# Interface mutations in a nanobody against an actinomycete monooxygenase

The starting design is a 112-residue nanobody that sits against a largely helical surface of a monooxygenase from Actinomycetes, using all three complementarity-determining regions (CDRs) and part of its framework. The structures and binding effects described here, however plausible, are computed rather than measured.

Target sequence: MLGLTVRWSLADAADGVEDRLATYVAETSHARFTGMAGLRFKIWRMVRGEWFEGCYVFATDEARAEFERTFTEGADTSPGSQIIGSSPILIEACDIVAVAEGWDGFAATPRC

Starting design: EVQLVESGGGLVQAGGSLRLSCVASGITVEKSFLAWYRQPPGNERDWVATIYLDMTFYADSVKGRFTVSRDNAKNTLYLQMNSLEPEDTATYYCWDTENQIWGQGTLVTVSS

Co-folded model of the target and the binder:
């Protein structure tokens, strides 16, 4: 399984949490995952007021499993959990059935 | 190379105060996701407090007694510990969440 999904609920989070998460991603998390060995790519996803999610695609099952183990051990104190004020509601390994690249390809998200 | 060096531990009587320091090199504390953990004798490491940008977070057991702060000019993280209890006896560690680096620890002993 090359995929990992981590989701938090935002339903009970303090006002302004979405902007704090965007700042954390732009200033800190994006740099950590950019160029990371064993990772093919990561997407940060959100529906404001509802949930925040990290979606990972790894190069190997071993890379996914090691990341999942390390993340799960520290999940309650992870940056996402502390900024949001609650632990993930989902940490799920999954198969990546396919990835398609459209004509516009992938581009790195600009840093703010 | 990232390094974290703790200091300021010692013996203190219950009800007393102590300030721990963690001097960082290889990172800038101003933009880092930094935490204090503690390991009581014979037990696992427990999270104590975290600082990131203008956000601070505390374990329930230390809220109102401990304050995490930093001095950006000295590249130093602090933990101010007030109203100390014997249960606060532990080796205190500074932790860089993004680089996953521990300091060597500083021992705090709170006597009755």
């Amino acid at each position: 399984m090359l995929g990992l999904t981590v989701r938090w609920s935002l339903a009970d989070a303090a006002d302004g949490v979405e902007d704090r998460l965007a700042t954390y991603v732009a200033e800190t998390s994006h740099a950590r995952f950019t160029g990371m060995a064993g990772l093919r790519f990561k997407i940060w996803r959100m529906v404001r007021g509802e949930w925040f999610e990290g979606c990972y695609v790894f190069a190997t099952d071993e890379a996914r499993a090691e990341f999942e183990r390390t993340f799960t051990e520290g999940a309650d104190t992870s940056p996402g959990s502390q900024i949001i004020g609650s632990s993930p509601i989902l940490i799920e390994a999954c198969d990546i059935v396919a990835v398609a690249e459209g004509w516009d390809g992938f581009a790195a998200t600009p840093r703010c | 190379e990232v390094q974290l060096v703790e200091s300021g531990g010692g013996l203190v009587q219950a009800g007393g105060s102590l300030r721990l320091s963690c001097v960082a090199s290889g990172i800038t504390v101003e933009k880092s996701f930094l935490a204090w953990y503690r390991q009581p004798p014979g037990n696992e490491r427990d999270w104590v407090a975290t600082i990131y940008l203008d956000m601070t977070f505390y374990a329930d057991s230390v809220k109102g007694r401990f304050t995490v702060s930093r001095d950006n000019a000295k590249n130093t993280l602090y933990l101010q510990m007030n109203s100390l209890e014997p249960e606060d006896t532990a080796t205190y560690y500074c932790w860089d969440t993004e680089n996953q680096i521990w300091g060597q620890g500083t021992l705090v002993t709170v006597s009755s």

Numbering is sequential along each chain, and residues belong to the binder unless assigned to the target. Tyr52 and Glu98 face the target helix bearing Tyr24 and Thr28. Tyr37, Trp47, Thr50, Phe57 and Thr97 meet a second target segment, from Thr77 to Ile83, while Phe33 and Met55 touch both.

## Phe33Leu

Phe33, in CDR1, lies against target Tyr24, Pro79, Gln82 and Ile83. With leucine there, predicted binding is far weaker than for the starting design. No reliable pose emerges, perhaps because a short, branched side chain cannot span the two target segments.

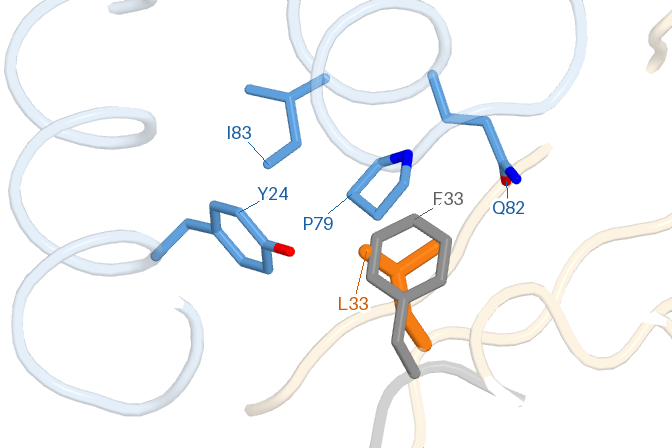
Phe33Leu beside target Tyr24, Pro79, Gln82 and Ile83, with the old side chain gray, the new one orange and target residues blue. Only one of the repeated predictions is pictured each time, with dashes for its possible hydrogen bonds; only those that persist from model to model count as bonds in the text.

## Tyr52Leu + Met55Val

In CDR2, Tyr52 contacts target Tyr24 and Thr28, hydrogen-bonding to the latter, and Met55 touches target Arg20 and Ile83. The mutant is predicted to bind far more weakly. Its placement is uncertain, and either shortened side chain could be responsible.

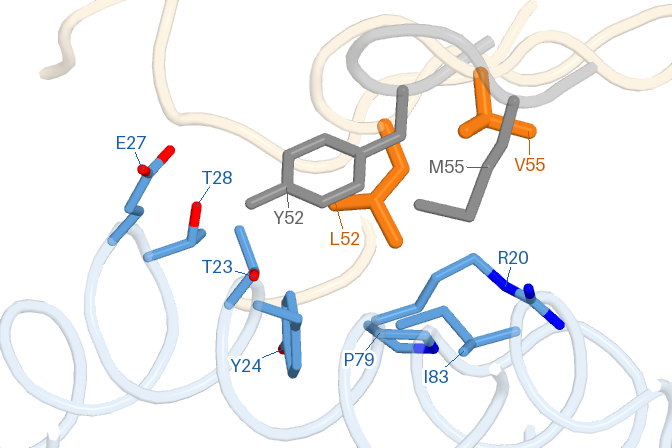
Tyr52Leu + Met55Val with target Arg20, Tyr24, Thr28 and Ile83.

## Thr50Val + Tyr52Asn

This pair removes the CDR2 Thr50 hydroxyl, which bonds to target Gln82, and the ring resting on target Tyr24 and Thr28. The predicted effect is strongly negative. The complex cannot be modelled confidently, possibly because both target segments lose a partner at once.

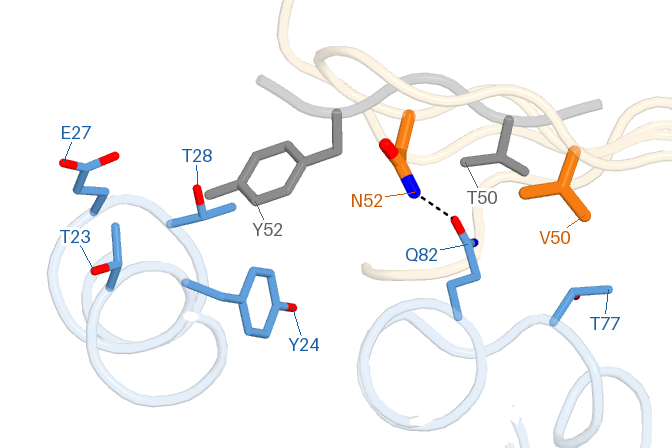
Thr50Val + Tyr52Asn with target Tyr24, Thr28 and Gln82.

## Tyr52Leu

Here only the tyrosine facing target Tyr24 and Thr28 changes. Predicted binding is weaker. Leu52 merely grazes target Pro79, and although Leu53 gains contact with target Glu27, Phe33 leaves target Gln82 and Ile83, and Thr97 leaves target Pro79. The tyrosine therefore seems to help seat the whole nanobody.

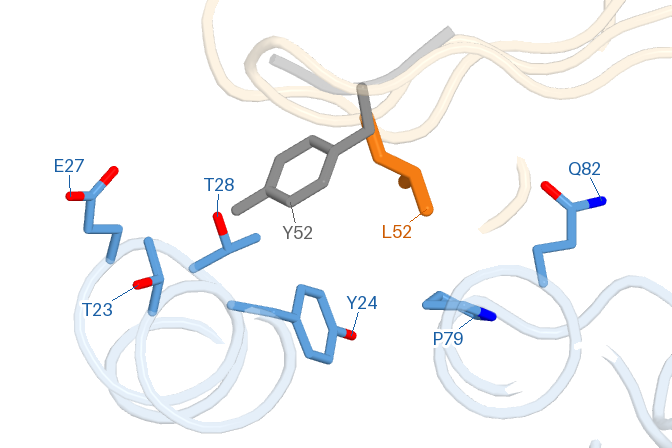
Tyr52Leu with target Tyr24, Glu27, Thr28 and Pro79.

## Thr50Ile + Met55Trp

Larger side chains replace Thr50, on target Gln82, and Met55, on target Arg20 and Ile83. The mutant is predicted to bind much more weakly. Crowding or the missing hydroxyl may be the cause, but there is no dependable pose to examine.

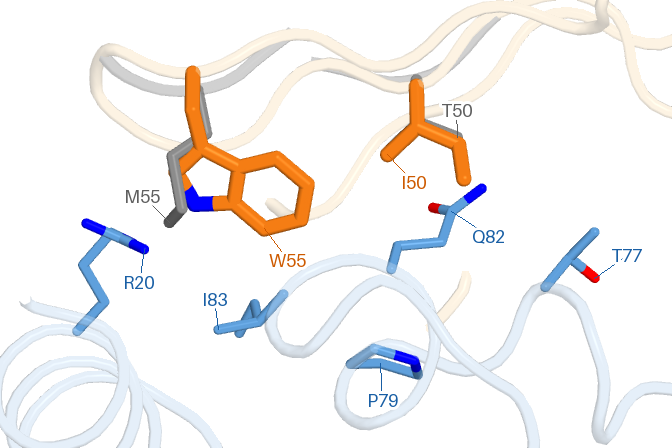
Thr50Ile + Met55Trp laid onto the earlier design's pose, with target Arg20, Gln82 and Ile83.

## Phe33Met

Methionine replaces the ring touching target Tyr24, Pro79, Gln82 and Ile83. Predicted binding is essentially unchanged, and the starting design is retained. Met33 keeps all those partners except target Gln82, while nearby contacts rearrange. Its longer, flexible chain may imitate the ring better than leucine does.

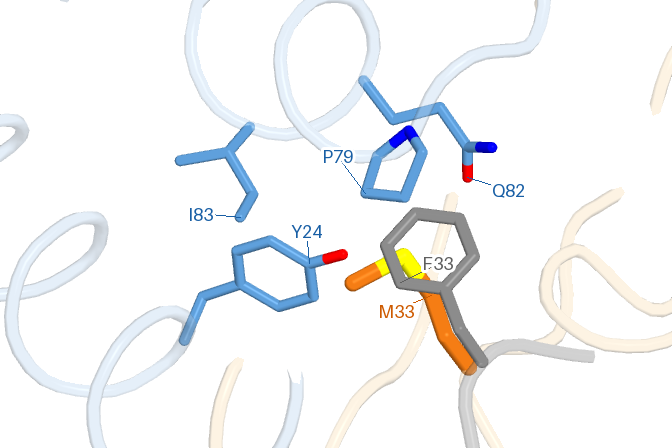
Phe33Met with target Tyr24, Pro79, Gln82 and Ile83.

## Thr97Asp

Thr97, in CDR3, rests on target Pro79. The predicted effect of aspartate is negative. Asp97 keeps that contact and forms a salt bridge with target Arg32, but Glu98 loses its own bridge to that arginine and its hydrogen bond to target Tyr24. Phe33 also leaves target Ile83. The adjacent carboxylates probably compete for one positive charge.

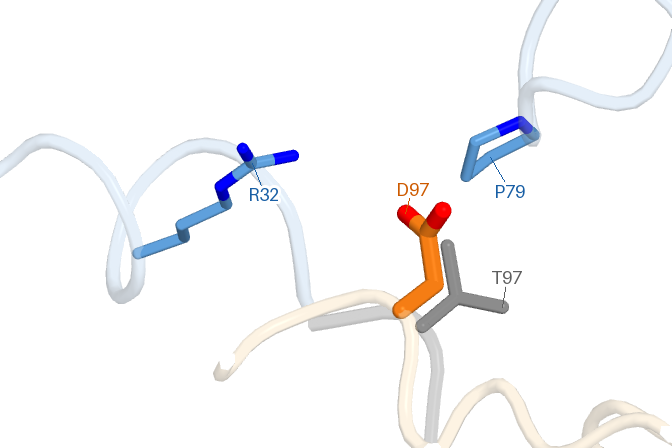
Thr97Asp with target Arg32 and Pro79.

## Lys31Ile + Thr50Ser

Lys31, in CDR1, scarcely reaches target Thr28, whereas Thr50 both packs against and hydrogen-bonds to target Gln82. The mutant is predicted to bind more tightly and becomes the best design so far. The Ile31 backbone now bonds to target Thr28, and Ser50 keeps its hydrogen bond with less bulk. The loops may settle more closely, though neither mutation can be credited alone.

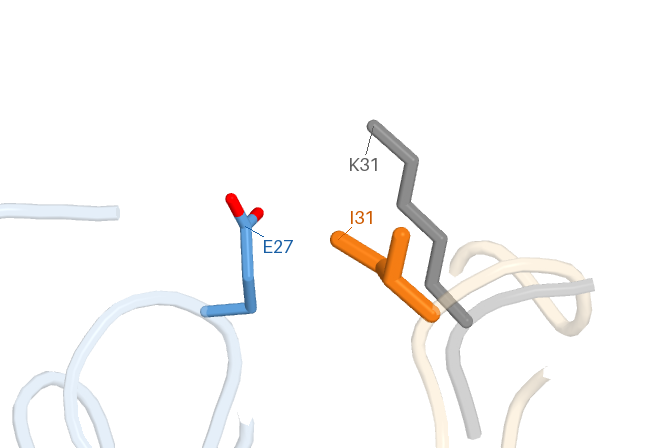
Lys31Ile with target Glu27.

## Ser50Tyr + Glu98Tyr

Ser50 bonds to target Gln82, while Glu98, in CDR3, hydrogen-bonds to target Tyr24, touches target Thr28 and pairs with target Arg32. With two tyrosines, predicted binding is far weaker. No convincing pose is found, and the rings may be too bulky for these polar sites.

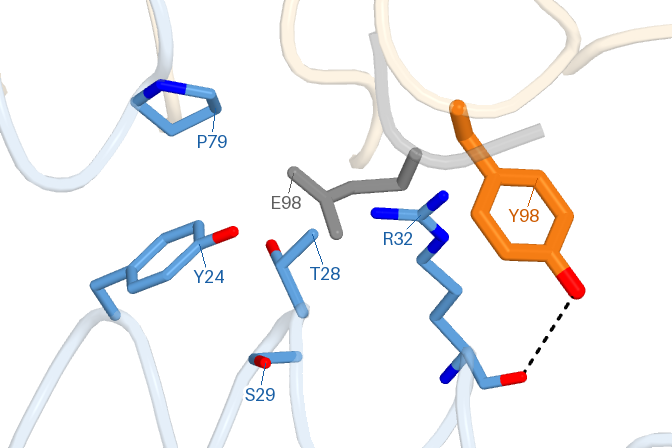
Glu98Tyr with target Tyr24, Thr28 and Arg32.

## Phe57Trp + Asn99Asp

Phe57, in CDR2, covers target Gln82 and Ile83, and Asn99, in CDR3, has no lasting target contact. The predicted effect is positive, and both mutations are carried forward. Trp57 preserves the packing and adds a hydrogen bond to the backbone of target Gln82, although Phe33 loses touch with target Tyr24. The indole NH, which phenylalanine lacks, is a plausible explanation, but Asp99, still without a steady target partner, could contribute indirectly.

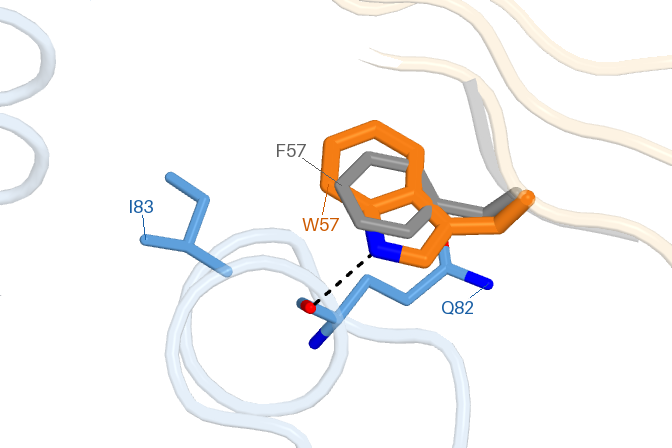
Phe57Trp with target Gln82 and Ile83.

## Tyr52Phe + Trp57Thr

Tyr52, bonded to target Thr28, gives up its hydroxyl, and Trp57 gives up the indole covering target Gln82 and Ile83. The mutant is predicted to bind far more weakly than the best design so far. Its pose is unresolved, and the likely costs of the two losses cannot be separated.

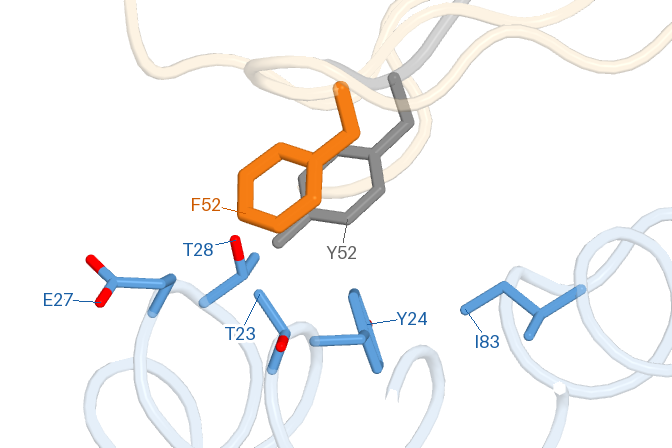
Tyr52Phe with target Tyr24 and Thr28.

## Ser50Arg + Leu53Met

Ser50 bonds to target Gln82, and Leu53, also in CDR2, only brushes target Thr23. The predicted effect is strongly negative. Arg50 still bonds to the glutamine and Met53 reaches target Glu27, but framework Tyr37 and Trp47 detach from target Thr77, and Trp47 from target Gln82. The long arginine may push the framework away.

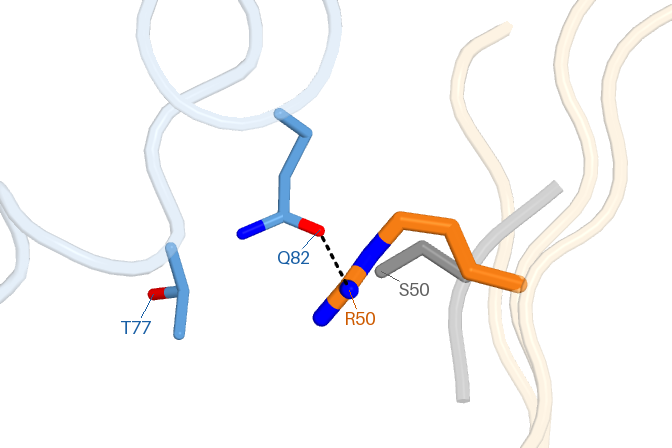
Ser50Arg with target Thr77 and Gln82.

## Phe33Tyr

A hydroxyl is added to the ring lying on target Pro79, Gln82 and Ile83. Predicted binding is much weaker. Tyr33 stays on target Pro79 and hydrogen-bonds to target Gln82, but Tyr37 loses its bond to target Thr77, and target Thr28 loses both the Ile31 bond and the Tyr52 packing. Accommodating the hydroxyl apparently displaces the surrounding interface.

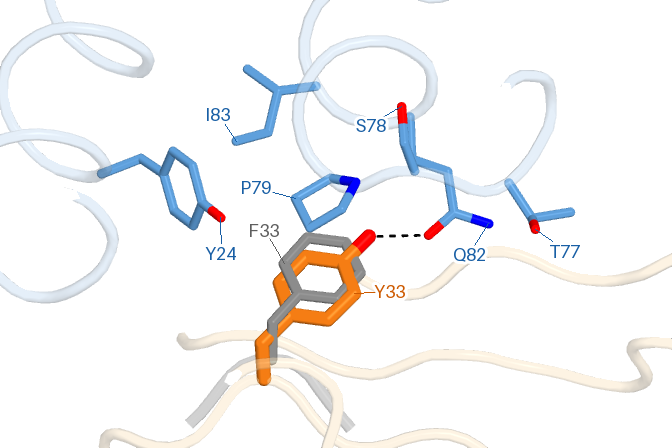
Phe33Tyr with target Thr77, Pro79, Gln82 and Ile83.

## Phe33Lys + Glu98Leu

Lysine replaces the ring on target Pro79, Gln82 and Ile83, and leucine replaces the glutamate facing target Tyr24, Thr28 and Arg32. The mutant is predicted to bind far more weakly. It cannot be placed reliably, plausibly because a charge enters a hydrophobic site while a polar site loses one.

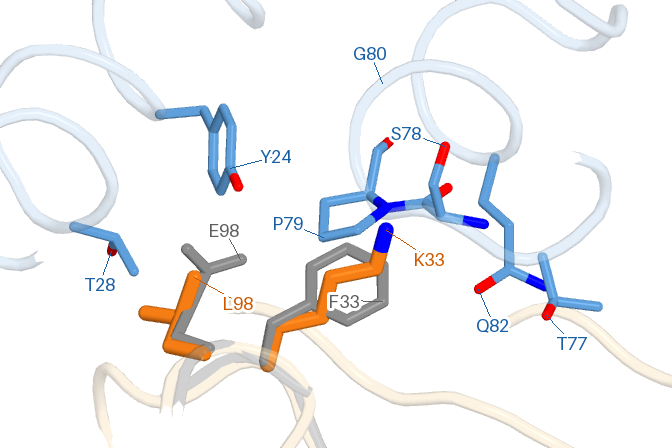
Phe33Lys + Glu98Leu laid onto the earlier design's pose, with target Tyr24, Thr28, Pro79 and Gln82.

## Leu53Lys

Leu53 makes only glancing contact with target Thr23. With lysine, predicted binding is stronger, making this the best design so far. Lys53 forms a salt bridge with target Glu27, while Glu98 loses its bridge to target Arg32. Pairing a charge from a previously underused position appears to outweigh that loss.

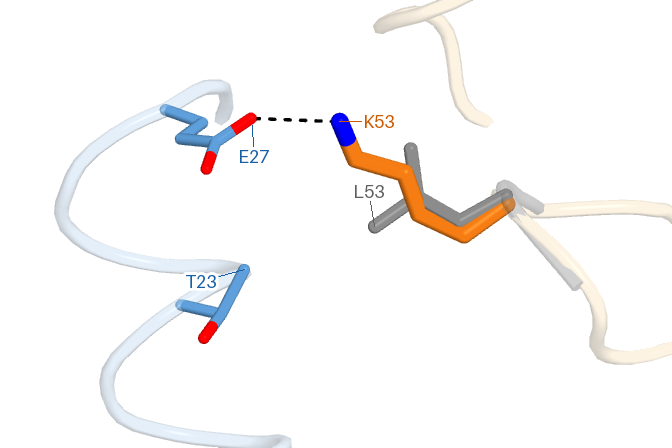
Leu53Lys with target Thr23 and Glu27.

## Phe33Asp + Tyr52Leu

Two rings are replaced: Phe33, on target Pro79, Gln82 and Ile83, and Tyr52, on target Tyr24 and Thr28. The predicted effect is strongly negative. No trustworthy pose results, and the cost of burying a carboxylate probably compounds the lost packing.

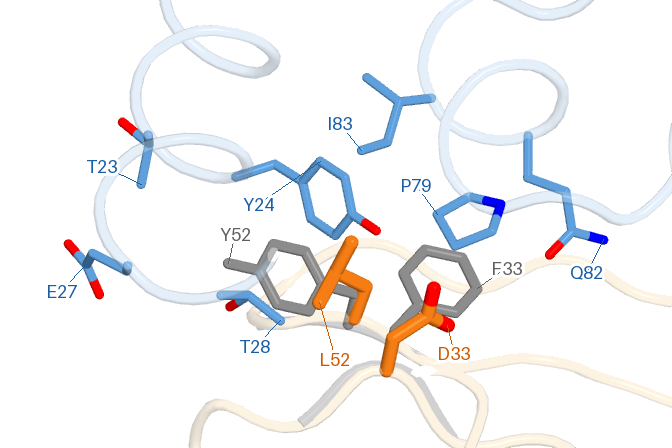
Phe33Asp + Tyr52Leu laid onto the earlier design's pose, with target Tyr24, Thr28, Pro79 and Ile83.

## Phe33Leu + Ser50Asp

Phe33 and Ser50 both meet target Gln82, through packing and a hydrogen bond respectively. Predicted binding is far weaker for this mutant, whose pose is uncertain. Phe33Leu alone had a similar effect on the starting design, so little can be inferred about the aspartate.

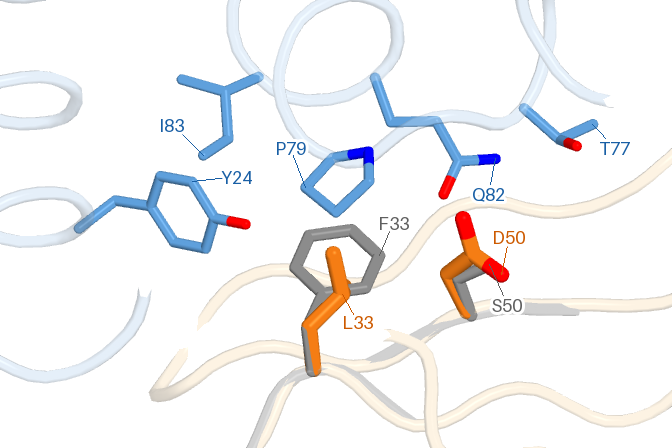
Phe33Leu + Ser50Asp laid onto the earlier design's pose, with target Thr77, Pro79 and Gln82.

## Phe33Ser + Tyr52Ala

Small side chains replace Phe33, beside target Pro79, Gln82 and Ile83, and Tyr52, beside target Tyr24 and Thr28. The mutant is predicted to bind much more weakly. No clear binding mode remains, presumably because too much packing surface has gone.

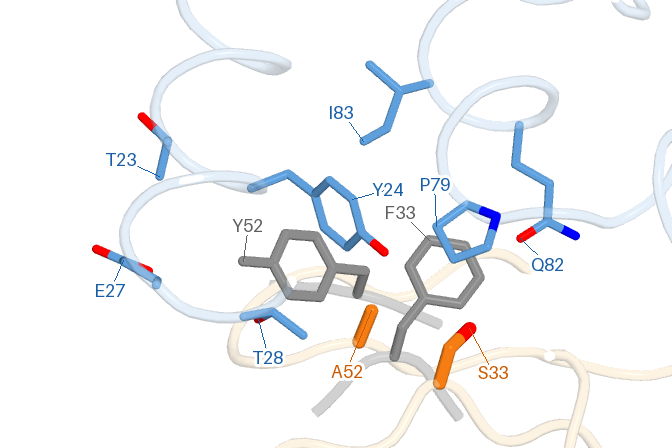
Phe33Ser + Tyr52Ala with target Tyr24, Thr28, Pro79 and Ile83.

## Tyr52Leu alongside Lys53

The tyrosine on target Tyr24 and Thr28 again becomes leucine, now in the design carrying Lys53. The predicted effect is strongly negative. Leu52 touches only target Tyr24. Glu98 regains its bridge to target Arg32 but no longer packs against target Tyr24, and Phe33 leaves target Ile83. As before, leucine seems unable to replace the tyrosine's hold on target Thr28.

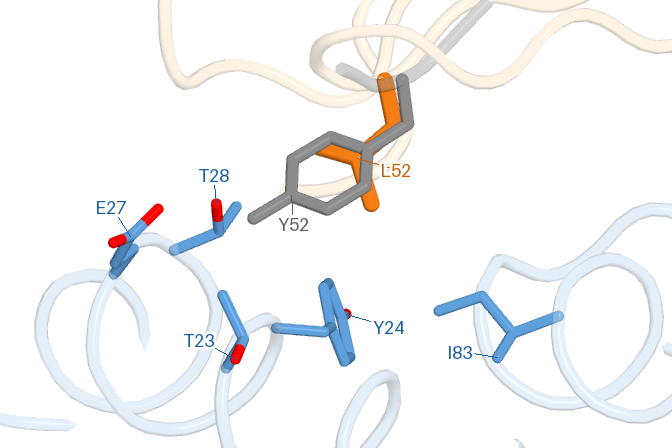
Tyr52Leu with target Tyr24, Thr28 and Ile83.

## Lys31Ile + Thr50Ser + Leu53Lys + Phe57Trp + Asn99Asp

The best design overall carries these five mutations. It is predicted to bind far more tightly than the starting design, and its interface is modelled with confidence.

Final design: EVQLVESGGGLVQAGGSLRLSCVASGITVEISFLAWYRQPPGNERDWVASIYKDMTWYADSVKGRFTVSRDNAKNTLYLQMNSLEPEDTATYYCWDTEDQIWGQGTLVTVSS

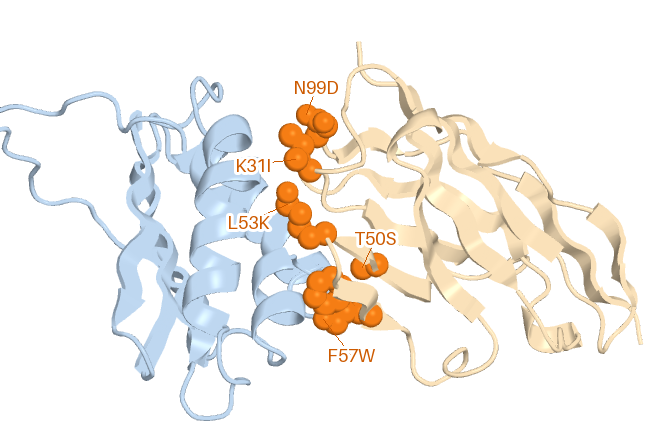
The final complex, with the target pale blue, the binder pale orange and side chains that differ from the start as orange spheres.

## What the target wants from a binder

The predictions favor two aromatic anchors: Phe33 on target Pro79, Gln82 and Ile83, and Tyr52 on target Tyr24 and Thr28. Methionine is tolerated at position 33 in the starting design, but leucine and tyrosine are disfavored there, as is leucine at 52.

Around these anchors, they favor lysine at 53 opposite target Glu27. They also favor a small hydroxyl side chain at 50 and tryptophan at 57, both bonding to target Gln82, and isoleucine at 31, whose backbone bonds to target Thr28, although these three preferences rest on paired mutations. Retained contacts complete the interface: Tyr37 and Trp47 on target Thr77, Met55 on target Arg20, Thr97 on target Pro79, and Glu98 on target Tyr24, Thr28 and Arg32.

The predictions argue against a second acid at 97 and, from double mutants only, against bulk at 50, small or charged residues at 33, and replacing Glu98. A new hydrogen bond or salt bridge is not expected to help when it displaces several established contacts.